Design review of a nanobody against a putative restriction endonuclease domain

The target is a bacterial protein containing a putative restriction endonuclease domain. The site consists mostly of loops, with parts of helices and strands. Nothing here has been assayed: structures and effects on binding are all model predictions.

Target sequence: MAFALHEARAMGRSSAMTVRRPPETRSTERNAPSVEAAFQAAPEVMVAEILEGELHLSPRPARPHANVYANLSILLGRPFKFGEDGPGGWVLLAEPELHLGPRPDKVVPDLAGWRRERLPQAVGGADAPAHYALAPDWACEILSQSTRRLDQGPKMRIYAREGVGHLWHVDPIARTLDLFRLAQGDWLRVERFTGEGRVRVEPFDAIELDMALLWSE

Starting nanobody: EVQLVESGGGVVQPGGSLRLSCAASGFTISIVNMYWYRQAAGIERELIASIAYNGNINYVDSVKGRFTISRDNSENTMYLQMNSLRAEDTGLYYCTAPAVGPGGRAPPGITSYWGQGTLVTVSS

Folding the sequences together gives this model.
């Protein structure tokens, strides 16, 4: 209460080095009821997320985003989801709704993956709930102008908190793939892959990913 | 039935230490992410630390360097070691875990499990 009263109108001339430390992030116990209600009321044509207590509505992606989405699903699904010309061992989902943490954050990655052994008793779930509570081992965000700030900001923080081991940022305009590995709570950008070569990208480095096919229409 | 039971709270002087425990029953803590919250009088509970199923740990800035979260999967128990305690650390400390059912899905009607809390008082 007291600290909210005098944030101070300090218009002193001071140098740039009196800048306070990076913005503090306050954690709250639960999403506000108004945010939850707005999430439930979101138009079906929008992607709704609750990130760090705030509702975000994103439009349908443009064609370059949708194209990379489809190509990645094809290129990874066969070897890792189905084990065809690859090791299998993954559950891969497109646009799963994830509820992470006790608040929760409600996040929709473009693609997400779990090691199959982490999903005990996946059988018998005919009436699957609309969302998943278990954090994925891998997530992929295909960047767009409208969502880039969320993908590079609060979503990265949420994925790190929840222990997502690998994160991809794929930029269909710049034609880049950024590989992030979680190390001691922070993201290490392991590599930026560019162009149209064949590359091996963790955690799917058992195959060569043909980046020319990734961008192909 | 699922239960989380916190213990280890008490009264301590500034600069002192306490170790909190969160004993879980009815589920295995190694497969989920777990969290510590605290609640000062008149304020909402706030997240202070988390430990992911794969061992990844996060802290809020106000406790970083002073608190250490850990778990012992053989005892099905999470811990919070609190050092260099300050008056502002006074509050009720809760542990929580997501409700995770078969296939990684939430059970109907349940989002999270919470303990009853353990009180920490830091005073001269």
């Amino acid at each position: 209460m007291a600290f909210a009263l005098h944030e101070a109108r300090a218009m002193g001339r001071s140098s740039a080095m009196t800048v306070r430390r990076p913005p503090e992030t306050r954690s709250t116990e639960r999403n506000a009821p108004s945010v939850e209600a707005a999430f439930q009321a979101a138009p079906e044509v929008m992607v709704a997320e609750i990130l760090e207590g705030e509702l975000h509505l994103s439009p349908r992606p443009a064609r370059p985003h949708a194209n990379v989405y489809a190509n990645l699903s094809i290129l990874l699904g066969r070897p890792f989801k189905f084990g065809e010309d690859g090791p299998g061992g993954w559950v891969l989902l497109a646009e799963p709704e994830l509820h992470l943490g006790p608040r929760p954050d409600k996040v929709v990655p473009d693609l997400a993956g779990w090691r199959r052994e982490r999903l005990p008793q996946a059988v018998g779930g005919a009436d699957a709930p609309a969302h998943y509570a278990l954090a994925p081992d891998w997530a992929c965000e295909i960047l767009s102008q409208s969502t880039r700030r969320l993908d590079q900001g609060p979503k990265m923080r949420i994925y790190a908190r929840e222990g997502v081991g690998h994160l991809w940022h794929v930029d269909p305009i710049a034609r880049t793939l950024d590989l992030f590995r979680l190390a001691q709570g922070d993201w290490l950008r392991v590599e930026r892959f560019t162009g149209e070569g064949r590359v091996r990208v963790e955690p799917f480095d058992a195959i060569e990913l043909d980046m020319a096919l990734l961008w192909s229409e | 039935e699922v239960q989380l039971v916190e213990s280890g709270g008490g009264v301590v002087q500034p600069g002192g230490s306490l170790r909190l425990s969160c004993a879980a029953s009815g589920f295995t803590i190694s497969i989920v992410n777990m969290y510590w919250y605290r609640q000062a009088a008149g304020i909402e509970r706030e997240l202070i630390a988390s430990i992911a199923y794969n061992g990844n740990i996060n802290y809020v800035d106000s406790v970083k360097g002073r608190f250490t979260i850990s778990r012992d999967n053989s005892e099905n128990t999470m811990y919070l070691q609190m050092n260099s305690l300050r008056a502002e650390d006074t509050g009720l400390y809760y542990c929580t875990a997501p409700a995770v059912g078969p296939g990684g899905r939430a059970p109907p009607g349940i989002t999270s499990y919470w303990g009853q809390g353990t009180l920490v008082t830091v005073s001269s």

Numbering is sequential along each chain and follows no antibody scheme. In the starting design, the first baseline, CDR1 residues Asn33 and Tyr35 hydrogen-bond to target Glu162, while CDR2 Tyr53 bonds to target Arg118 and Asp137. Framework Arg45 forms a salt bridge with target Glu29, and CDR3 lies against target Pro102, Pro129 and Ala133.

The first variant combines Ile57→Ala in CDR2 with Arg105→Gln in CDR3, and the modelled interface improves. Either residue at 57 only grazes target Gly185. Gln105 keeps arginine's contact with target Pro129 but leaves Tyr132. Elsewhere, binder Leu47 gains a backbone hydrogen bond with target Ser27, binder Trp114 meets target Glu29, and binder Tyr53 loses its bond to target Arg118. These mixed changes offer no clear explanation. Both edits enter the baseline.

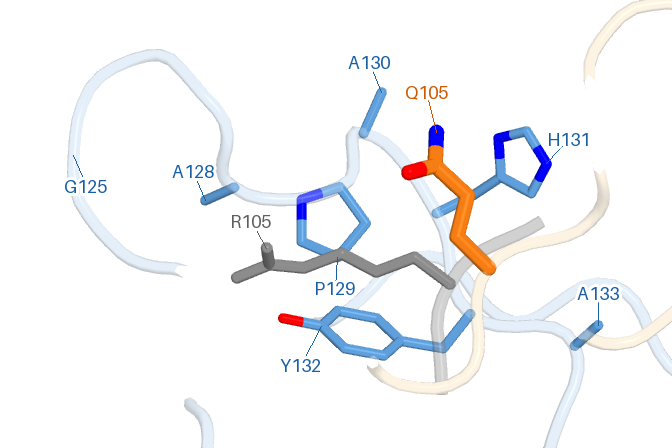
Arg105→Gln near target Pro129 and Tyr132, with the old side chain gray, the new one orange and target residues blue. Dashes in these pictures mark polar contacts in a single prediction; some don't hold up in repeat predictions, and the text doesn't count them.

With Tyr53→Phe and Asn54→Asp in CDR2, the modelled interface deteriorates sharply. Phenylalanine still rests against target Arg118 but lacks the hydroxyl that bonded to Asp137. Aspartate cannot donate asparagine's hydrogen bond to the backbone of target Gly163. Either loss could be responsible, and neither edit is kept.

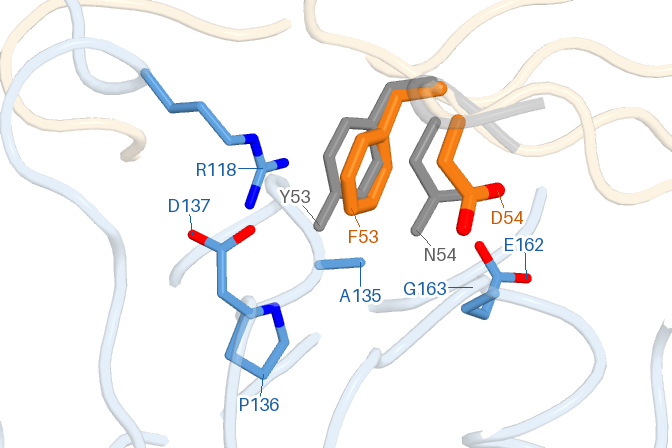
Tyr53→Phe and Asn54→Asp beside target Arg118, Asp137 and Gly163.

The same positions take Tyr53→Arg and Asn54→Gln, and the modelled interface deteriorates greatly. Gln54 preserves the bond to target Gly163, and Arg53 makes a salt bridge with target Asp137. However, it also sets a positive charge beside target Arg118, and binder Asn56 comes away from target Leu182. Repulsion may outweigh the new bridge. The baseline stands.

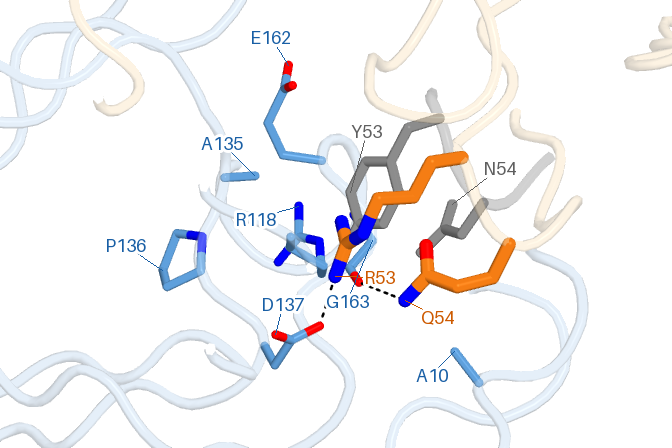
Tyr53→Arg and Asn54→Gln with target Arg118, Asp137 and Gly163.

Pairing Tyr35→Glu in CDR1 with Thr111→Ile in CDR3 brings a large deterioration in the modelled interface. The variant cannot be placed reliably, so its contacts are unknown. Tyr35 had covered target Gly101, Pro102 and Glu162, whereas Thr111 only brushed target Pro102 and Pro104. Replacing the ring with an acid beside Glu162 is a plausible cause. Both edits are dropped.

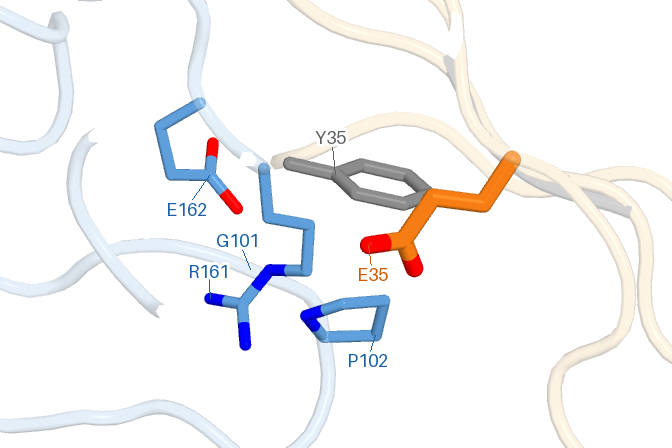
Tyr35→Glu, with the variant laid onto the baseline pose, near target Gly101, Pro102 and Glu162.

Ile31→Val in CDR1 and Tyr59→Asn in CDR2 leave the modelled interface essentially unchanged. Position 31 stays in marginal contact with target Arg118 and Leu134, and position 59 has no lasting partner before or after, which may explain the tolerance. The pose shifts and binder Tyr53 regains its bond to target Arg118, but the baseline is retained.

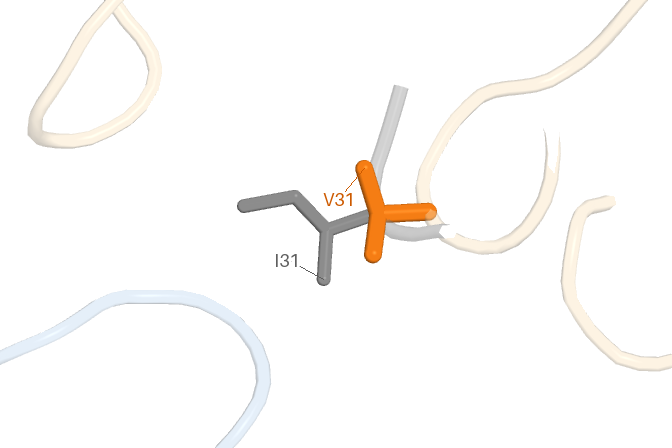
Ile31→Val, with no target residue near enough to draw.

Under Asn33→Ile in CDR1 and Ser50→Trp in CDR2, the modelled interface deteriorates markedly. Isoleucine touches target Glu162 but cannot reproduce asparagine's bonds to its side chain and backbone. Where serine only skimmed target Arg161, tryptophan lies against it and bonds to the backbone there and at Ala160. The binder shifts, gaining framework contacts but bringing its Glu44 near target Glu29. Binder Tyr35 leaves target Gly101 and Pro102, and binder Tyr37 leaves target Glu29. The gains apparently fail to cover these costs, and the variant is set aside.

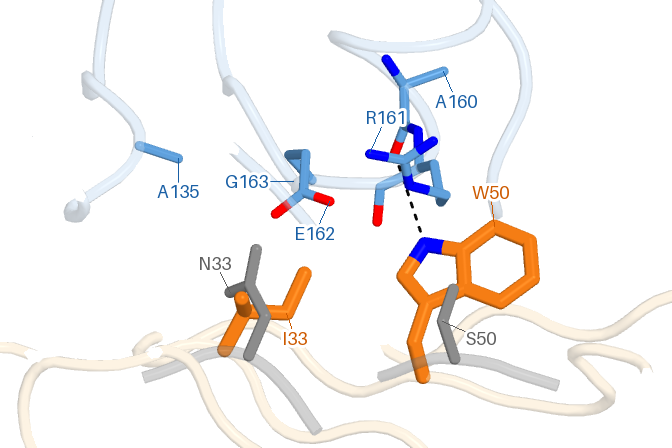
Ser50→Trp and Asn33→Ile around target Ala160, Arg161 and Glu162.

In CDR3, Thr96→Val and Ile110→Tyr together improve the modelled interface. Valine sits against target Pro102 as threonine did, and a methyl in place of a hydroxyl may suit that nonpolar ring. Neither residue at 110 holds a target contact, and binder Leu47 loses its bond to target Ser27, so the contacts leave the gain unexplained. Both edits carry forward.

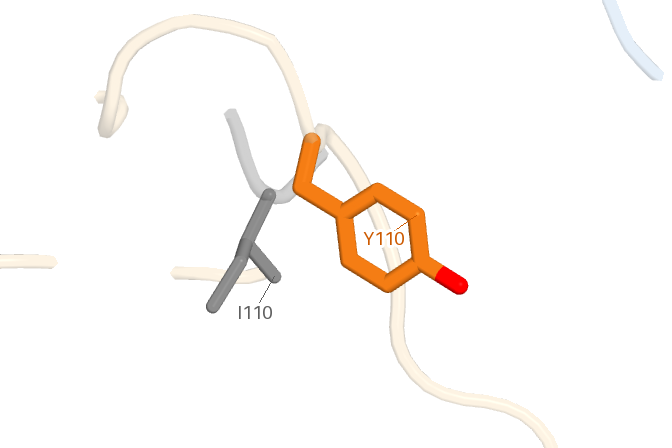
Ile110→Tyr, with the earlier binder laid onto the new pose and no target residue close enough to show.

Gly104→Trp and Gln105→Ser, also in CDR3, make no appreciable difference to the modelled interface. Tryptophan keeps glycine's backbone bond to target Ala133 and reaches Leu119 and Leu134. Serine keeps the contact with target Pro129 and adds His131. The extra packing brings no predicted benefit, so the baseline remains.

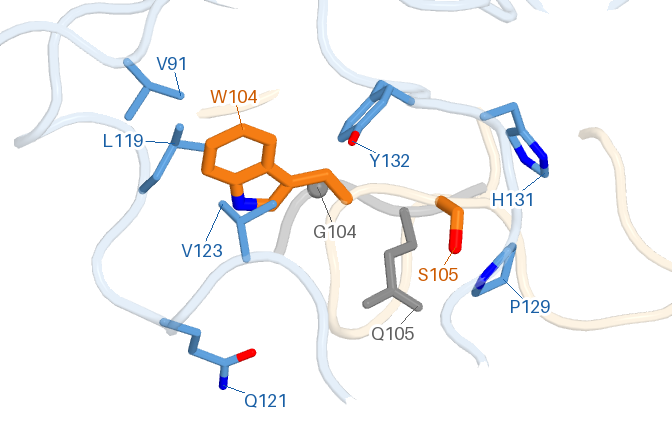
Gly104→Trp and Gln105→Ser among target Leu119, Pro129 and His131.

When Asn56→Asp in CDR2 accompanies Ser112→Arg in CDR3, the modelled interface deteriorates substantially. Position 56 loosens its contact with target Leu182. Arg112 stays against target Pro102 and adds a bond to its backbone, but approaches the like-charged target Arg30. Binder Tyr35 and Val96 lose packing against target Glu162 and Pro102 respectively, and binder Ser50 loses a bond it makes in the baseline to the backbone of target Arg161. Repulsion and a looser fit may both contribute. Neither edit is adopted.

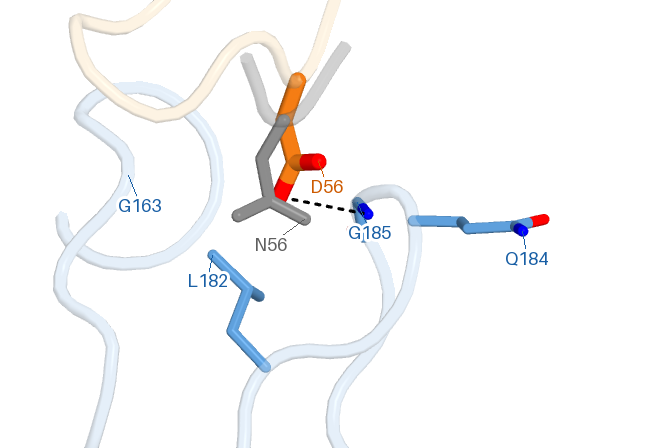
Asn56→Asp near target Leu182, Gln184 and Gly185.

Ser50→Gln with Ala52→Tyr in CDR2 makes the modelled interface deteriorate severely, leaving no trustworthy pose. Ser50 had bonded to the backbone of target Arg161, and Ala52 lay just within reach of target Glu162 and Gly163. Larger residues may disturb this close approach, though the edits cannot be separated. The baseline is unchanged.

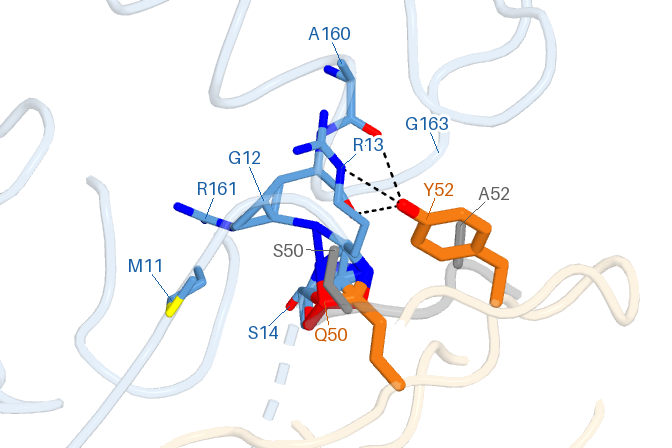
Ala52→Tyr and Ser50→Gln with target Ala160, Arg161 and Gly163.

For Tyr53→Lys in CDR2 and Thr111→Met in CDR3, the modelled interface deteriorates steeply. Lysine loses tyrosine's bond to target Asp137 and lies against the positive Arg118. Methionine lightly touches target His99, Pro102 and Pro104, where the baseline threonine has no consistent contact. As with arginine at 53, charge repulsion is a likely contributor. The variant is discarded.

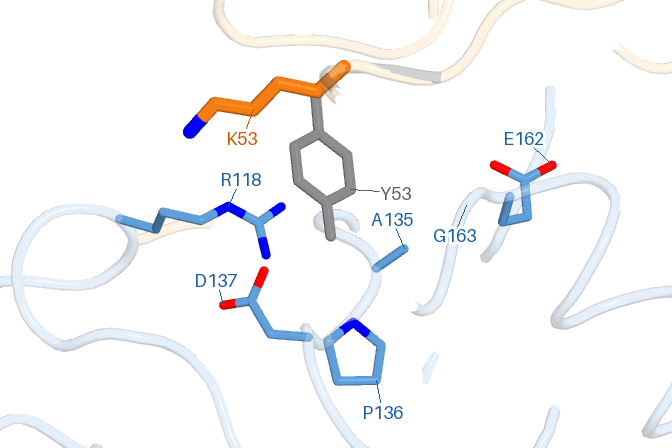
Tyr53→Lys beside target Arg118 and Asp137.

Combining Tyr35→Leu in CDR1 with Tyr53→Asp in CDR2 causes a major deterioration in the modelled interface, and no dependable pose emerges. Leucine lacks the hydroxyl that bonded to target Glu162. Aspartate might complement target Arg118, but it removes the ring and would face the acidic target Asp137. Either change could unseat the binder, and both tyrosines stay.

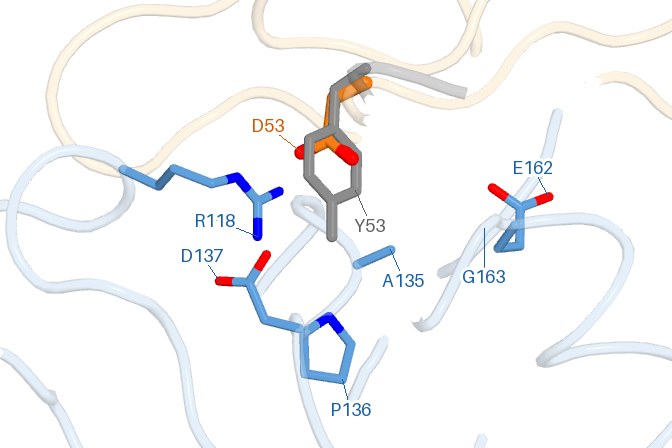
Tyr53→Asp, with the variant superposed on the baseline pose, near target Arg118 and Asp137.

With Val32→Tyr and Asn33→Lys in CDR1, the modelled interface deteriorates heavily, and the binder's placement is uncertain. Val32 had only grazed target Leu134, while Asn33 bonded to both backbone and side chain of target Glu162. Lysine's opposite charge may be no substitute for that geometry, or the tyrosine may crowd the site. Neither is retained.

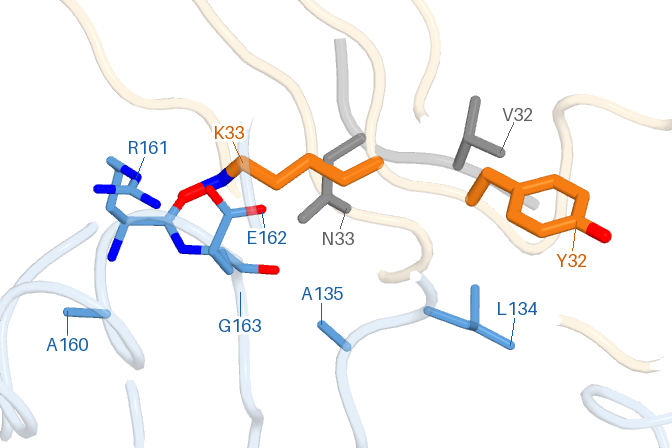
Asn33→Lys and Val32→Tyr with target Leu134 and Glu162.

Thr28→Ser in CDR1 comes with Tyr110→Asp in CDR3, and the modelled interface improves. Binder position 28 has no steady partner either way. Unlike the unengaged tyrosine, Asp110 forms a salt bridge with target Lys106, hydrogen-bonds to His99, and nestles against His99 and Pro104, while its backbone bonds to target Arg30. These contacts probably explain the gain despite the nearby negative charge of target Glu36, although the edit is not tested alone. Both edits join the baseline.

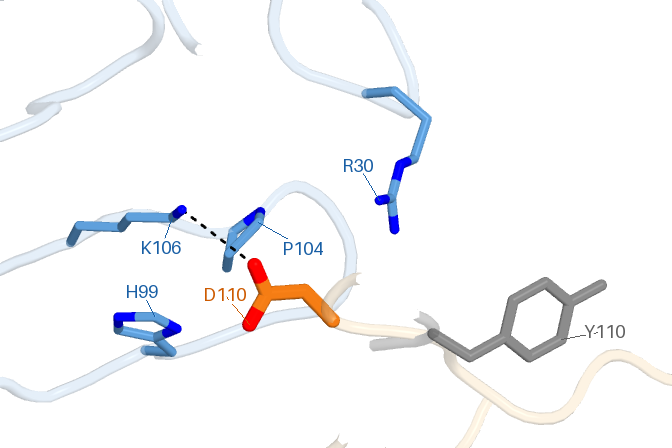
Tyr110→Asp among target Arg30, His99, Pro104 and Lys106.

Val100→Pro and Asp110→Pro in CDR3 make the modelled interface deteriorate sharply. Position 100 trades packing against target Leu134 for a glancing contact with Ala133. Pro110 keeps none of aspartate's interactions. Binder Ala106 also leaves target Ala133, though binder Ser112 gains contact with target Pro102. The lost polar network is a likely cause, and the prolines may also constrain the loop. The baseline holds.

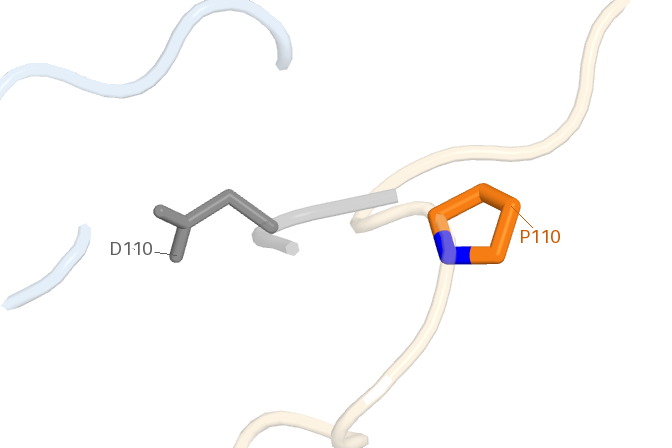
Asp110→Pro, with the earlier binder laid onto the new pose and no target residue within drawing range.

The best design carries Thr28→Ser, Ile57→Ala, Thr96→Val, Arg105→Gln and Ile110→Asp, the last by way of tyrosine. Its modelled interface is greatly improved over the start and is predicted with confidence.

Final nanobody: EVQLVESGGGVVQPGGSLRLSCAASGFSISIVNMYWYRQAAGIERELIASIAYNGNANYVDSVKGRFTISRDNSENTMYLQMNSLRAEDTGLYYCVAPAVGPGGQAPPGDTSYWGQGTLVTVSS

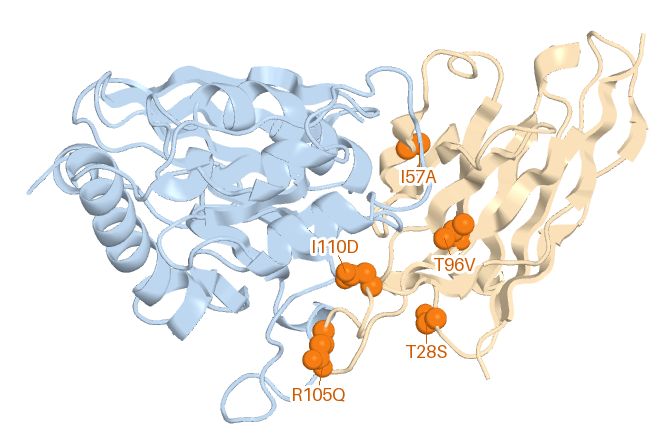
The final complex, with the target pale blue, the binder pale orange and side chains that differ from the start as orange spheres.

The predictions favor a binder that keeps neutral hydrogen-bonding side chains at the core of the site: Asn33 and Tyr35 for target Glu162, Tyr53 between target Arg118 and Asp137, an amide at 54 for target Gly163, and a small Ser50 beside target Arg161. Around this core, binder Tyr35, Tyr37 and Val96 cover target Pro102, binder Asn56 and Val100 meet target Leu182 and Leu134 respectively, and binder Arg45 pairs with target Glu29. In CDR3, the favored design has an aspartate at 110 facing target His99 and Lys106, and backbone bonds to target His131 and Ala133. Binder positions 31, 59, 104 and 105 appear more tolerant.

Because every variant pairs its edits, the cautions are inferences. The predictions argue against positive charges near target Arg118 or Arg30, acids at binder 35, 53, 54 or 56, added bulk at 50 and 52, prolines at 100 and 110, and giving up the hydrogen bonds to target Glu162 in exchange for more packing.